User: What is the target, and where does the binder meet it? Here are the sequences.

Target: MKFWERVIINEHTLTDLEDSLVEYIENNKDEVSNQKITILAKHFFTVPNTISRLCHKLGYEGFVDLKSHLKQELELSNTLQTNALADYIYETINLIEKERLKKCVSLFQTSKAVTFFAVGQTGELTKIAVNNFYAFDTKFNFLEYPNTVSRKIELAKKEIFFFVSLSGETKEIIKLAEQAKFNNQIVISLTELSKNTLSKISDISLYCCIKNEKVNGYNVTDKTPLMIVLNQLFHTYLAMQNLI

Starting binder: SKLIISAMKQQAKALRKMIDRNIEQGGKDPALREEIASFMQKMIAFIEKNGYDDLADKVKELYAAFMAGDDDGSRRLINEVLAMVDQLEAEANQ

The predicted pose of the binder on its target:
Amino acid sequence: MKFWERVIINEHTLTDLEDSLVEYIENNKDEVSNQKITILAKHFFTVPNTISRLCHKLGYEGFVDLKSHLKQELELSNTLQTNALADYIYETINLIEKERLKKCVSLFQTSKAVTFFAVGQTGELTKIAVNNFYAFDTKFNFLEYPNTVSRKIELAKKEIFFFVSLSGETKEIIKLAEQAKFNNQIVISLTELSKNTLSKISDISLYCCIKNEKVNGYNVTDKTPLMIVLNQLFHTYLAMQNLI
Amino acid sequence: SKLIISAMKQQAKALRKMIDRNIEQGGKDPALREEIASFMQKMIAFIEKNGYDDLADKVKELYAAFMAGDDDGSRRLINEVLAMVDQLEAEANQ
Repeated sequence: MKFWERVIINEHTLTDLEDSLVEYIENNKDEVSNQKITILAKHFFTVPNTISRLCHKLGYEGFVDLKSHLKQELELSNTLQTNALADYIYETINLIEKERLKKCVSLFQTSKAVTFFAVGQTGELTKIAVNNFYAFDTKFNFLEYPNTVSRKIELAKKEIFFFVSLSGETKEIIKLAEQAKFNNQIVISLTELSKNTLSKISDISLYCCIKNEKVNGYNVTDKTPLMIVLNQLFHTYLAMQNLI
Repeated sequence: SKLIISAMKQQAKALRKMIDRNIEQGGKDPALREEIASFMQKMIAFIEKNGYDDLADKVKELYAAFMAGDDDGSRRLINEVLAMVDQLEAEANQ
């Protein structure tokens, strides 16, 4: 897992100082990989323990382990890799944290309803995924219209709203997510791996790896990675229901 | 010096986040206000030690506005600090 991928996944746990530290590291990977922990701490007016705690938050065993991974990442970035879809599928599978999926399913088990919403082609794929869940419990549903989602949010108690948006910047979805948060309902999101508005709002953020691609203004981005995450979530649900 | 400029940029971003949080909380967290003031003092010393006196003077203006409770001035001045650091970064890359 690349350094920046760890940062995005753990974004909600980072302090203001830690946010700035991770940007510094990302922009200066080569220099940091050869740097003493004391020098880095001094640049941010802190102590080595702060850096060590950040490393542990990101899943490293410590600063030495972080430096080793940065050196490995820099070496791999010098290699051309052109198998676009296979690369994004592999990266998406590697991003999936089993404990985060289990957390989603635990919330599903205690909720009165789980409502999925997405627009366009992403909406069509999300409907297919929701049909799997619906076959096992009718509390899982996909609503076609944003006004219907908005109405369900208004009446919601102990419900989950699951939004799927590749960019995480779909205005309609952001408005609904904000409304759900205002009404104290749980928001779960699935987006591309980026710092985006929807994932920032969400109680749990799921990610996939995609390459944004347009041909003559038409979005031809391969959305297979979305379905991989949703299918893994569904299989986690089945496992935790003791059905597989 | 590229590394020093990168550190100053990230220091300024951290400071902006802390100032924004203080304003959002209505300035009612004395520990946060102390942290921000202390951070700015250390930042000024760091910038002066590395010879960026114009930038240090701007952070001193920000410190004065912050200590006076001038939220609008604080937001304007931290963005000016970031613009100055961005300019230094651009010059270092030429």

Model: The target is a MurR/RpiR family transcriptional regulator from Streptococcus, possibly just one domain of it. Its site is mostly helical, with acidic Asp16, Asp19, Glu23 and Glu31, polar Ser20, Asn27 and Asn28, and the greasy or aromatic Leu17, Tyr24, His43, Phe44 and Phe45. Asn28 and Phe45 lie in loops. The 94-residue minibinder lays helix 1 along this surface, while helix 2 approaches target His43 and Phe45.

All structures and changes in binding here are predictions, not measurements. Each step is compared with the template, the best design up to that point.

User: What does p.Gln10Arg do in helix 1 of the binder?

Model: The variant is far less likely to bind, by the model. Binder Gln10 sits against target Ser20, Glu23, Tyr24 and Phe44, with a backbone hydrogen bond to Ser20. With arginine, no reliable binding arrangement emerges. Although target Glu23 is acidic, it already pairs with binder Lys13, and another positive charge may be awkward in this partly aromatic spot.

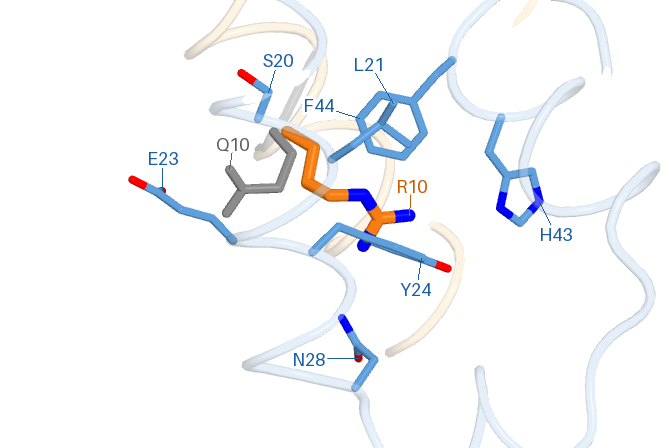
Binder p.Gln10Arg is overlaid on the template's pose near target Ser20, Glu23, Tyr24 and Phe44, with the old side chain gray, the new one orange and target residues blue. Only one of the repeated predictions is pictured each time, with dashes for its possible hydrogen bonds; some don't hold up in repeat predictions, and the text doesn't count them.

User: What about p.Ala14Tyr + p.Lys17Tyr, further along that helix?

Model: This pair ranks far worse. In the template, binder Ala14 makes a backbone hydrogen bond to target Ser20, while binder Lys17 touches target Asp16 and forms a salt bridge with Asp19. The variant cannot be placed with confidence. Crowding at position 14 or the lost charge at 17 could be responsible, but the step doesn't separate them.

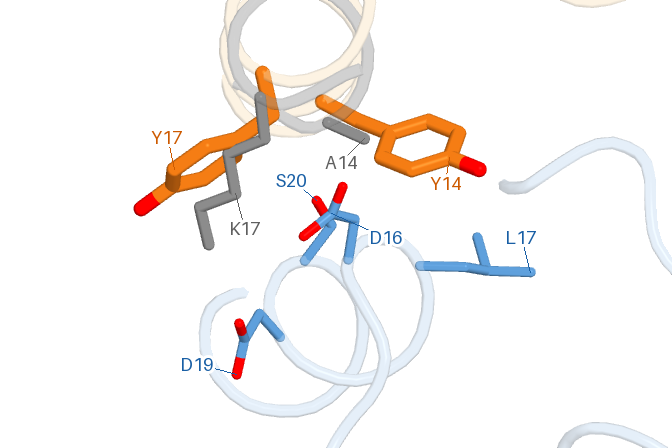
Binder p.Ala14Tyr + p.Lys17Tyr is shown with target Asp16, Leu17, Asp19 and Ser20.

User: How does p.Ala7Ile fare, also in helix 1?

Model: It is predicted to bind more tightly, and becomes the template. Binder Ala7 reaches only target His43, whereas isoleucine also meets Tyr24. The branched hydrocarbon probably fills space between those rings. That seems to outweigh the contacts lost between binder Leu3 and target Asn28, and between binder Ser6 and target Tyr24.

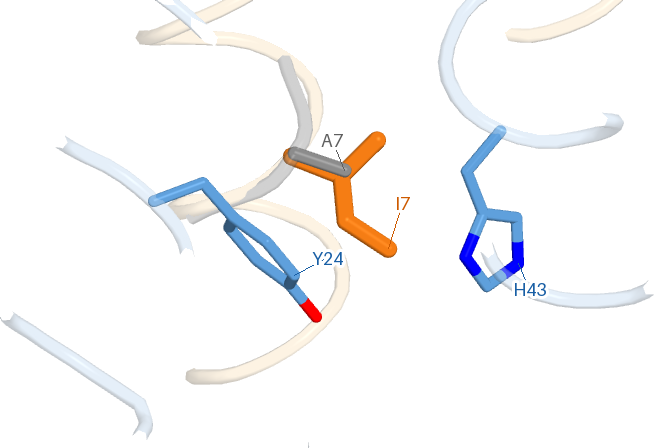
Binder p.Ala7Ile is shown with target Tyr24 and His43.

User: And p.Phe39Arg, in helix 2?

Model: Predicted binding is weaker, so phenylalanine stays. Binder Phe39 rests against target Phe45. Arginine instead touches target Leu17 and hydrogen-bonds to the backbone of Phe44, and binder Phe46 also loses touch with target Phe45. A new hydrogen bond apparently cannot make up for the lost aromatic packing.

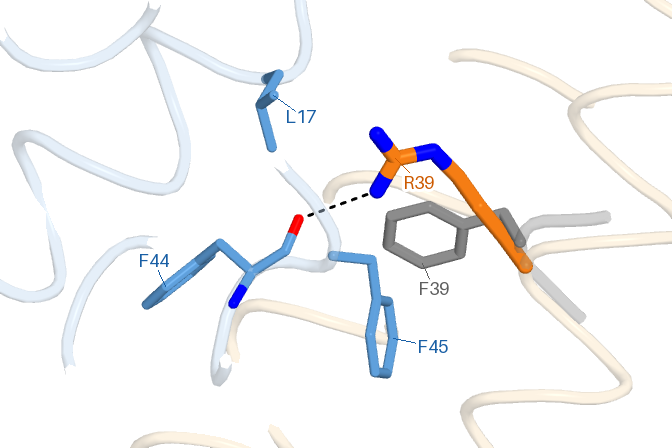
Binder p.Phe39Arg is shown with target Leu17, Phe44 and Phe45.

User: What happens with p.Ile7Trp + p.Phe39Leu?

Model: By the model, binding becomes much less likely. Binder Ile7 lies against target Tyr24 and His43, and binder Phe39 against target Phe45, but the variant has no dependable position on the target. Tryptophan may be too bulky, or leucine a poor replacement for the ring. Neither can be blamed alone.

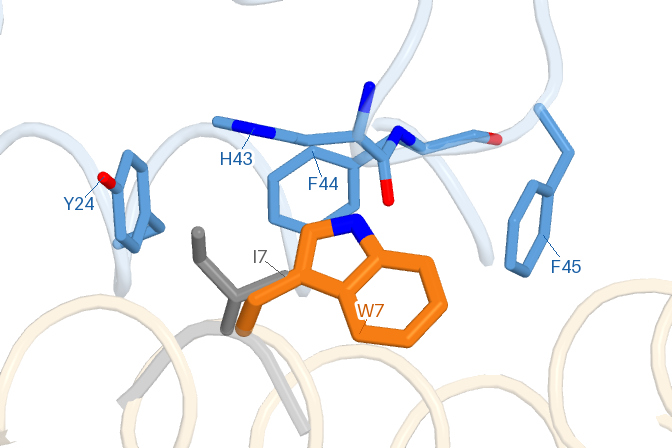
Binder p.Ile7Trp is overlaid on the template's pose beside target Tyr24, His43, Phe44 and Phe45.

User: What comes of p.Gln10Tyr + p.Arg75Glu?

Model: The design is predicted to bind much more tightly, and both substitutions enter the template. Binder Tyr10 keeps glutamine's backbone hydrogen bond to target Ser20 and its contacts with Glu23, Tyr24 and Phe44. It also reaches target Asn27, touching it and forming a hydrogen bond, while binder Leu3 slips away from target Tyr24. An uncharged ring with a polar tip plausibly suits this mixed surface.

Binder position 75, in helix 4, has no lasting target contact as either residue. Tyrosine is thus the easier explanation, though the charge reversal could contribute.

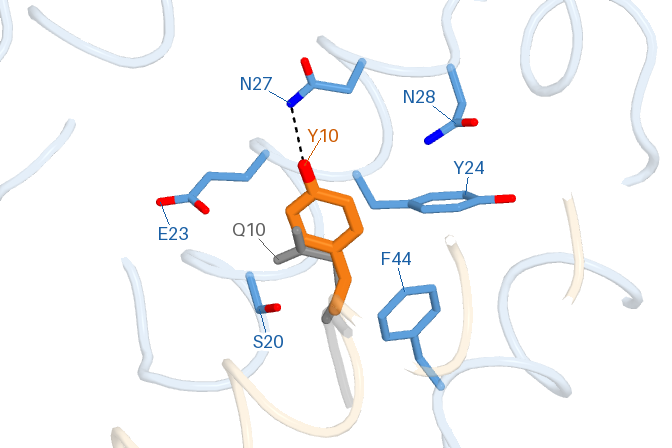
Binder p.Gln10Tyr is shown with target Ser20, Glu23, Tyr24, Asn27 and Phe44.

User: What if that is followed by p.Tyr10Ala?

Model: It ranks worse, and tyrosine is kept. Binder Ala10 retains the backbone hydrogen bond to target Ser20 and still touches Tyr24 and Phe44, but no longer reaches Glu23 or Asn27. Since nothing else is substituted, this shows that the tyrosine side chain contributes in the model, probably through its longer reach.

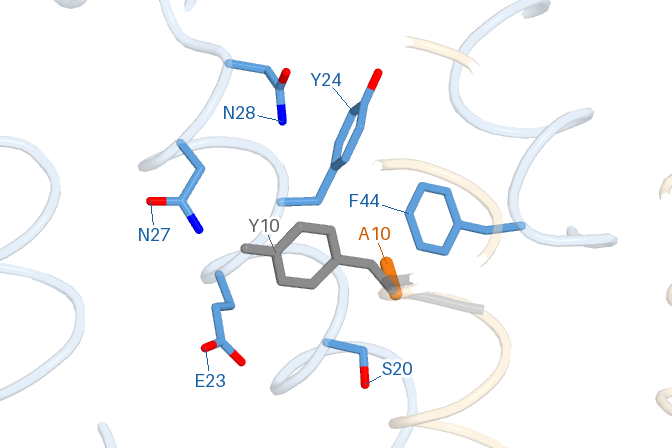
Binder p.Tyr10Ala is shown with target Ser20, Glu23, Tyr24, Asn27 and Phe44.

User: How about p.Arg21Asn, in helix 1?

Model: The ranking is far worse. Binder Arg21 forms a salt bridge with target Asp16, and with asparagine the model finds no convincing complex. Being shorter and neutral, asparagine cannot reproduce that pairing, which may anchor this end of the helix.

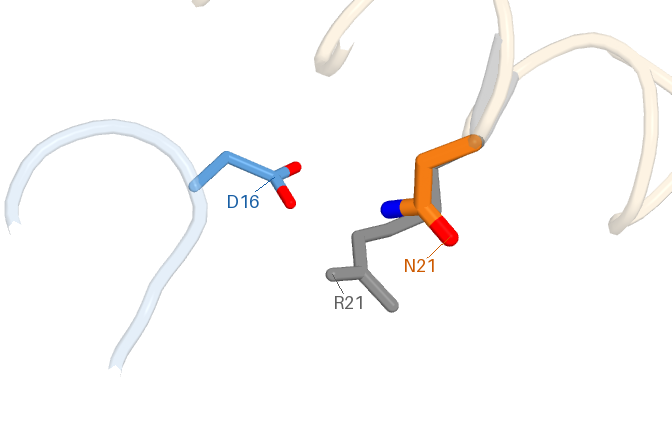
Binder p.Arg21Asn is overlaid on the template's pose near target Asp16.

User: What does p.Ile7Phe do?

Model: It makes the design far less likely to bind, by the model. Where binder Ile7 fits against target Tyr24 and His43, phenylalanine leaves the whole placement uncertain. This substitution is made alone, so it suggests that the space takes a medium, branched side chain but not a large ring. The earlier tryptophan variant agrees with that reading.

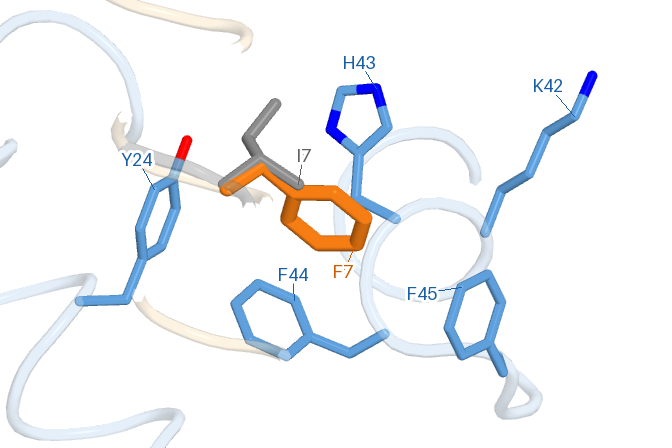
Binder p.Ile7Phe is overlaid on the template's pose among target Tyr24, His43, Phe44 and Phe45.

User: And p.Gln11Asn + p.Phe39Gln, one in each contacting helix?

Model: Much weaker binding is predicted, so the template stands. Like glutamine, binder Asn11 hydrogen-bonds to the backbone of target His43 and touches Phe45, and it adds a contact with Phe44. Binder Gln39 still meets target Phe45. The contacts therefore don't explain the drop. Shortening one side chain or making the other polar could lower the quality of the fit.

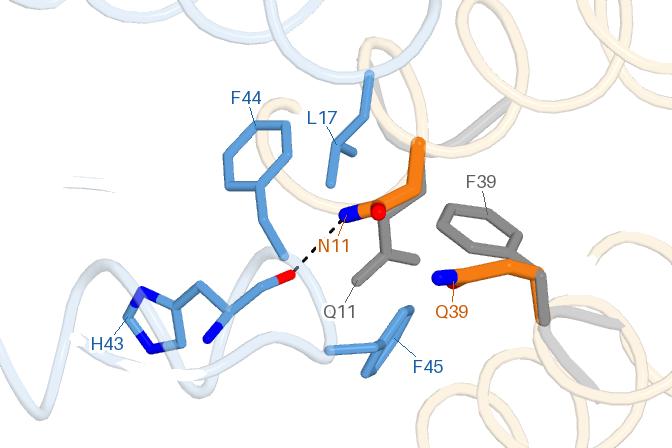
Binder p.Gln11Asn + p.Phe39Gln is shown with target Leu17, His43, Phe44 and Phe45.

User: What is the effect of p.Gln11His + p.Met43Phe?

Model: Together they rank far worse. Binder Gln11 bonds to the backbone of target His43, and both it and binder Met43, in helix 2, lean on target Phe45. The variant yields no trustworthy arrangement. Rigid rings may fit poorly where flexible chains sit, although either substitution could account for the result.

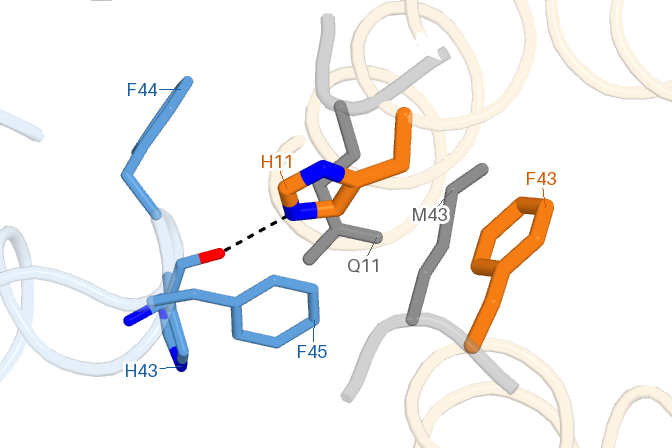
Binder p.Gln11His + p.Met43Phe is shown with target His43, Phe44 and Phe45.

User: How does p.Arg33Gln + p.Lys42Gly turn out, both in helix 2?

Model: This design is more likely to bind, by the model, and is the new template. Binder position 33 has no persistent target contact before or after. Binder Lys42 lies against target Phe45, which glycine only grazes. Elsewhere, binder Phe39 gains contact with target Leu17, while binder Tyr10 stops nestling against target Asn27 but keeps the hydrogen bond.

Removing lysine may let helix 2 settle differently, and both substitutions remove positive charge. The contacts give no clear cause, and neither substitution can take the credit alone.

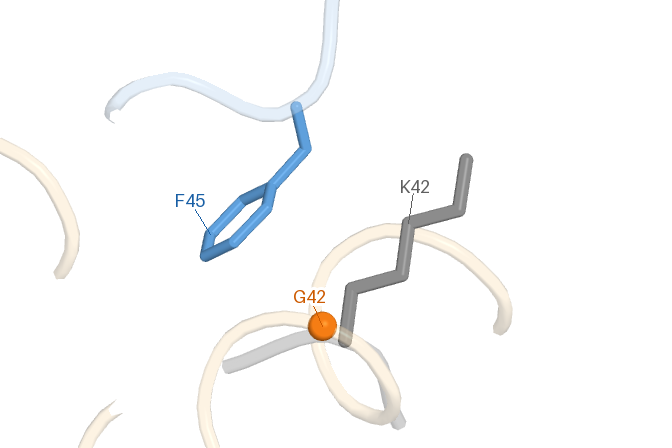
Binder p.Lys42Gly is shown with target Phe45.

User: What about p.Tyr10Gln + p.Phe46His?

Model: The model rates binding as much less likely. Binder Tyr10 hydrogen-bonds to target Asn27 amid its other contacts, and binder Phe46, in helix 2, touches target Phe45. After the substitutions, no placement is well supported. Earlier templates dock with glutamine at position 10, which casts suspicion on the more polar histidine, but its effect isn't isolated.

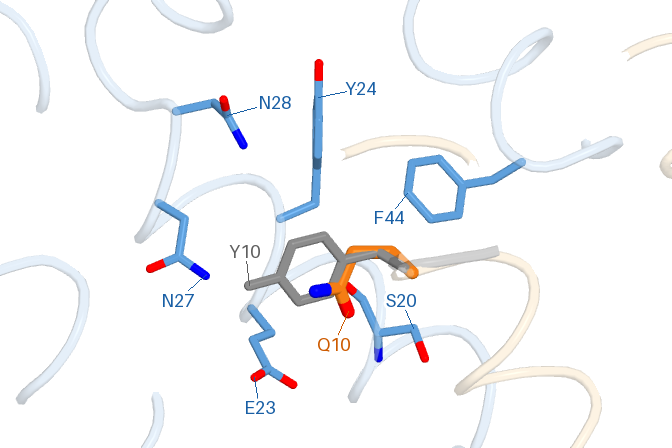
Binder p.Tyr10Gln is shown with target Ser20, Glu23, Tyr24, Asn27 and Phe44.

User: And p.Leu3Met + p.Ile7Thr, in helix 1?

Model: The pair is predicted to bind more weakly and is not carried forward. Binder Met3 touches target Glu31 just as leucine does. Binder Thr7 keeps target His43 but loses Tyr24, while binder Tyr10 regains close contact with target Asn27. Smaller, more polar threonine may underfill the space, much as alanine seems to, though methionine could share the blame.

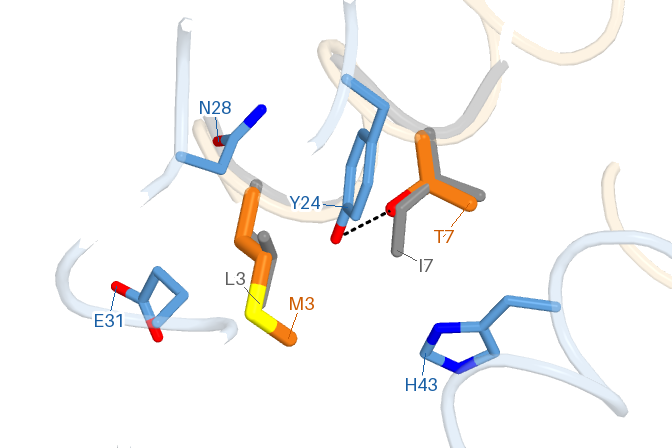
Binder p.Leu3Met + p.Ile7Thr is shown with target Tyr24, Asn28, Glu31 and His43.

User: What does p.Arg21Leu do?

Model: It ranks far worse, leaving the template unchanged. Leucine cannot form binder Arg21's salt bridge with target Asp16, and the model again fails to settle on a complex. Leucine generally favors helices, so with the asparagine result this points to a need for arginine's charge and reach.

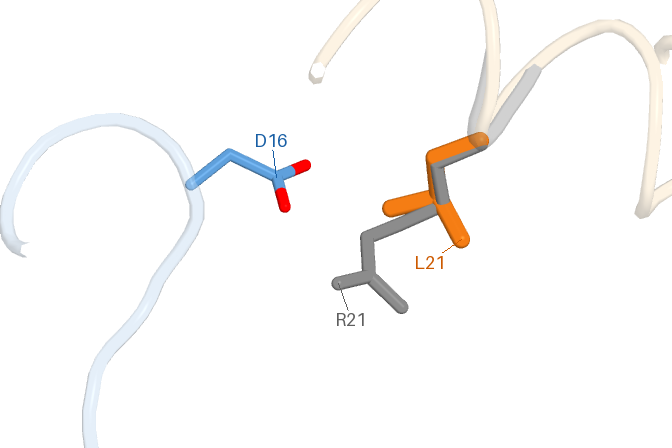
Binder p.Arg21Leu is overlaid on the template's pose near target Asp16.

User: Which design comes out best overall?

Model: The one carrying p.Ala7Ile + p.Gln10Tyr + p.Arg33Gln + p.Lys42Gly + p.Arg75Glu. It ranks far better than the start, and its predicted interface is confident.

Final binder: SKLIISIMKYQAKALRKMIDRNIEQGGKDPALQEEIASFMQGMIAFIEKNGYDDLADKVKELYAAFMAGDDDGSERLINEVLAMVDQLEAEANQ

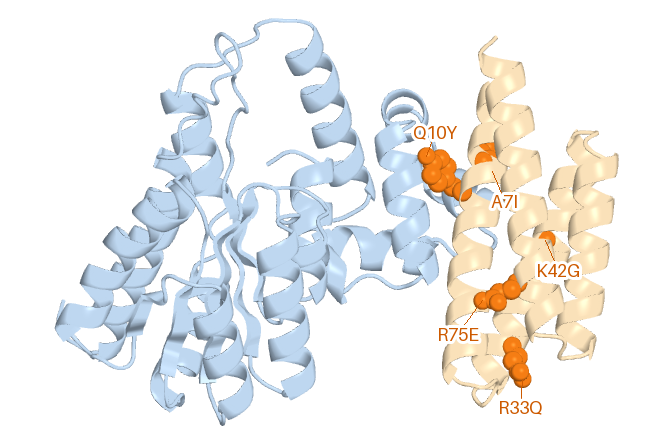
The final complex shows the target in pale blue and the binder in pale orange, with side chains that differ from the start as orange spheres.

User: So what does this target want from a binder?

Model: Along binder helix 1, the predictions favor a medium, branched hydrophobic residue, Ile7, against target Tyr24 and His43. They favor Tyr10, whose ring meets target Glu23, Tyr24 and Phe44 while it hydrogen-bonds to Asn27, and a long, positive Arg21 facing target Asp16. The best design also keeps Gln11 bonded to the target His43 backbone, Lys13 paired with target Glu23, and small Ala14 and Lys17 near target Leu17 and Asp19, though none is tested alone.

In binder helix 2, the predictions favor a hydrophobic cluster of Phe39, Met43 and Phe46 around target Phe45, with direct evidence only for Phe39. They argue against large rings at binder position 7, arginine at 10 or 39, trimming Tyr10 to alanine, and giving up the salt bridge at 21.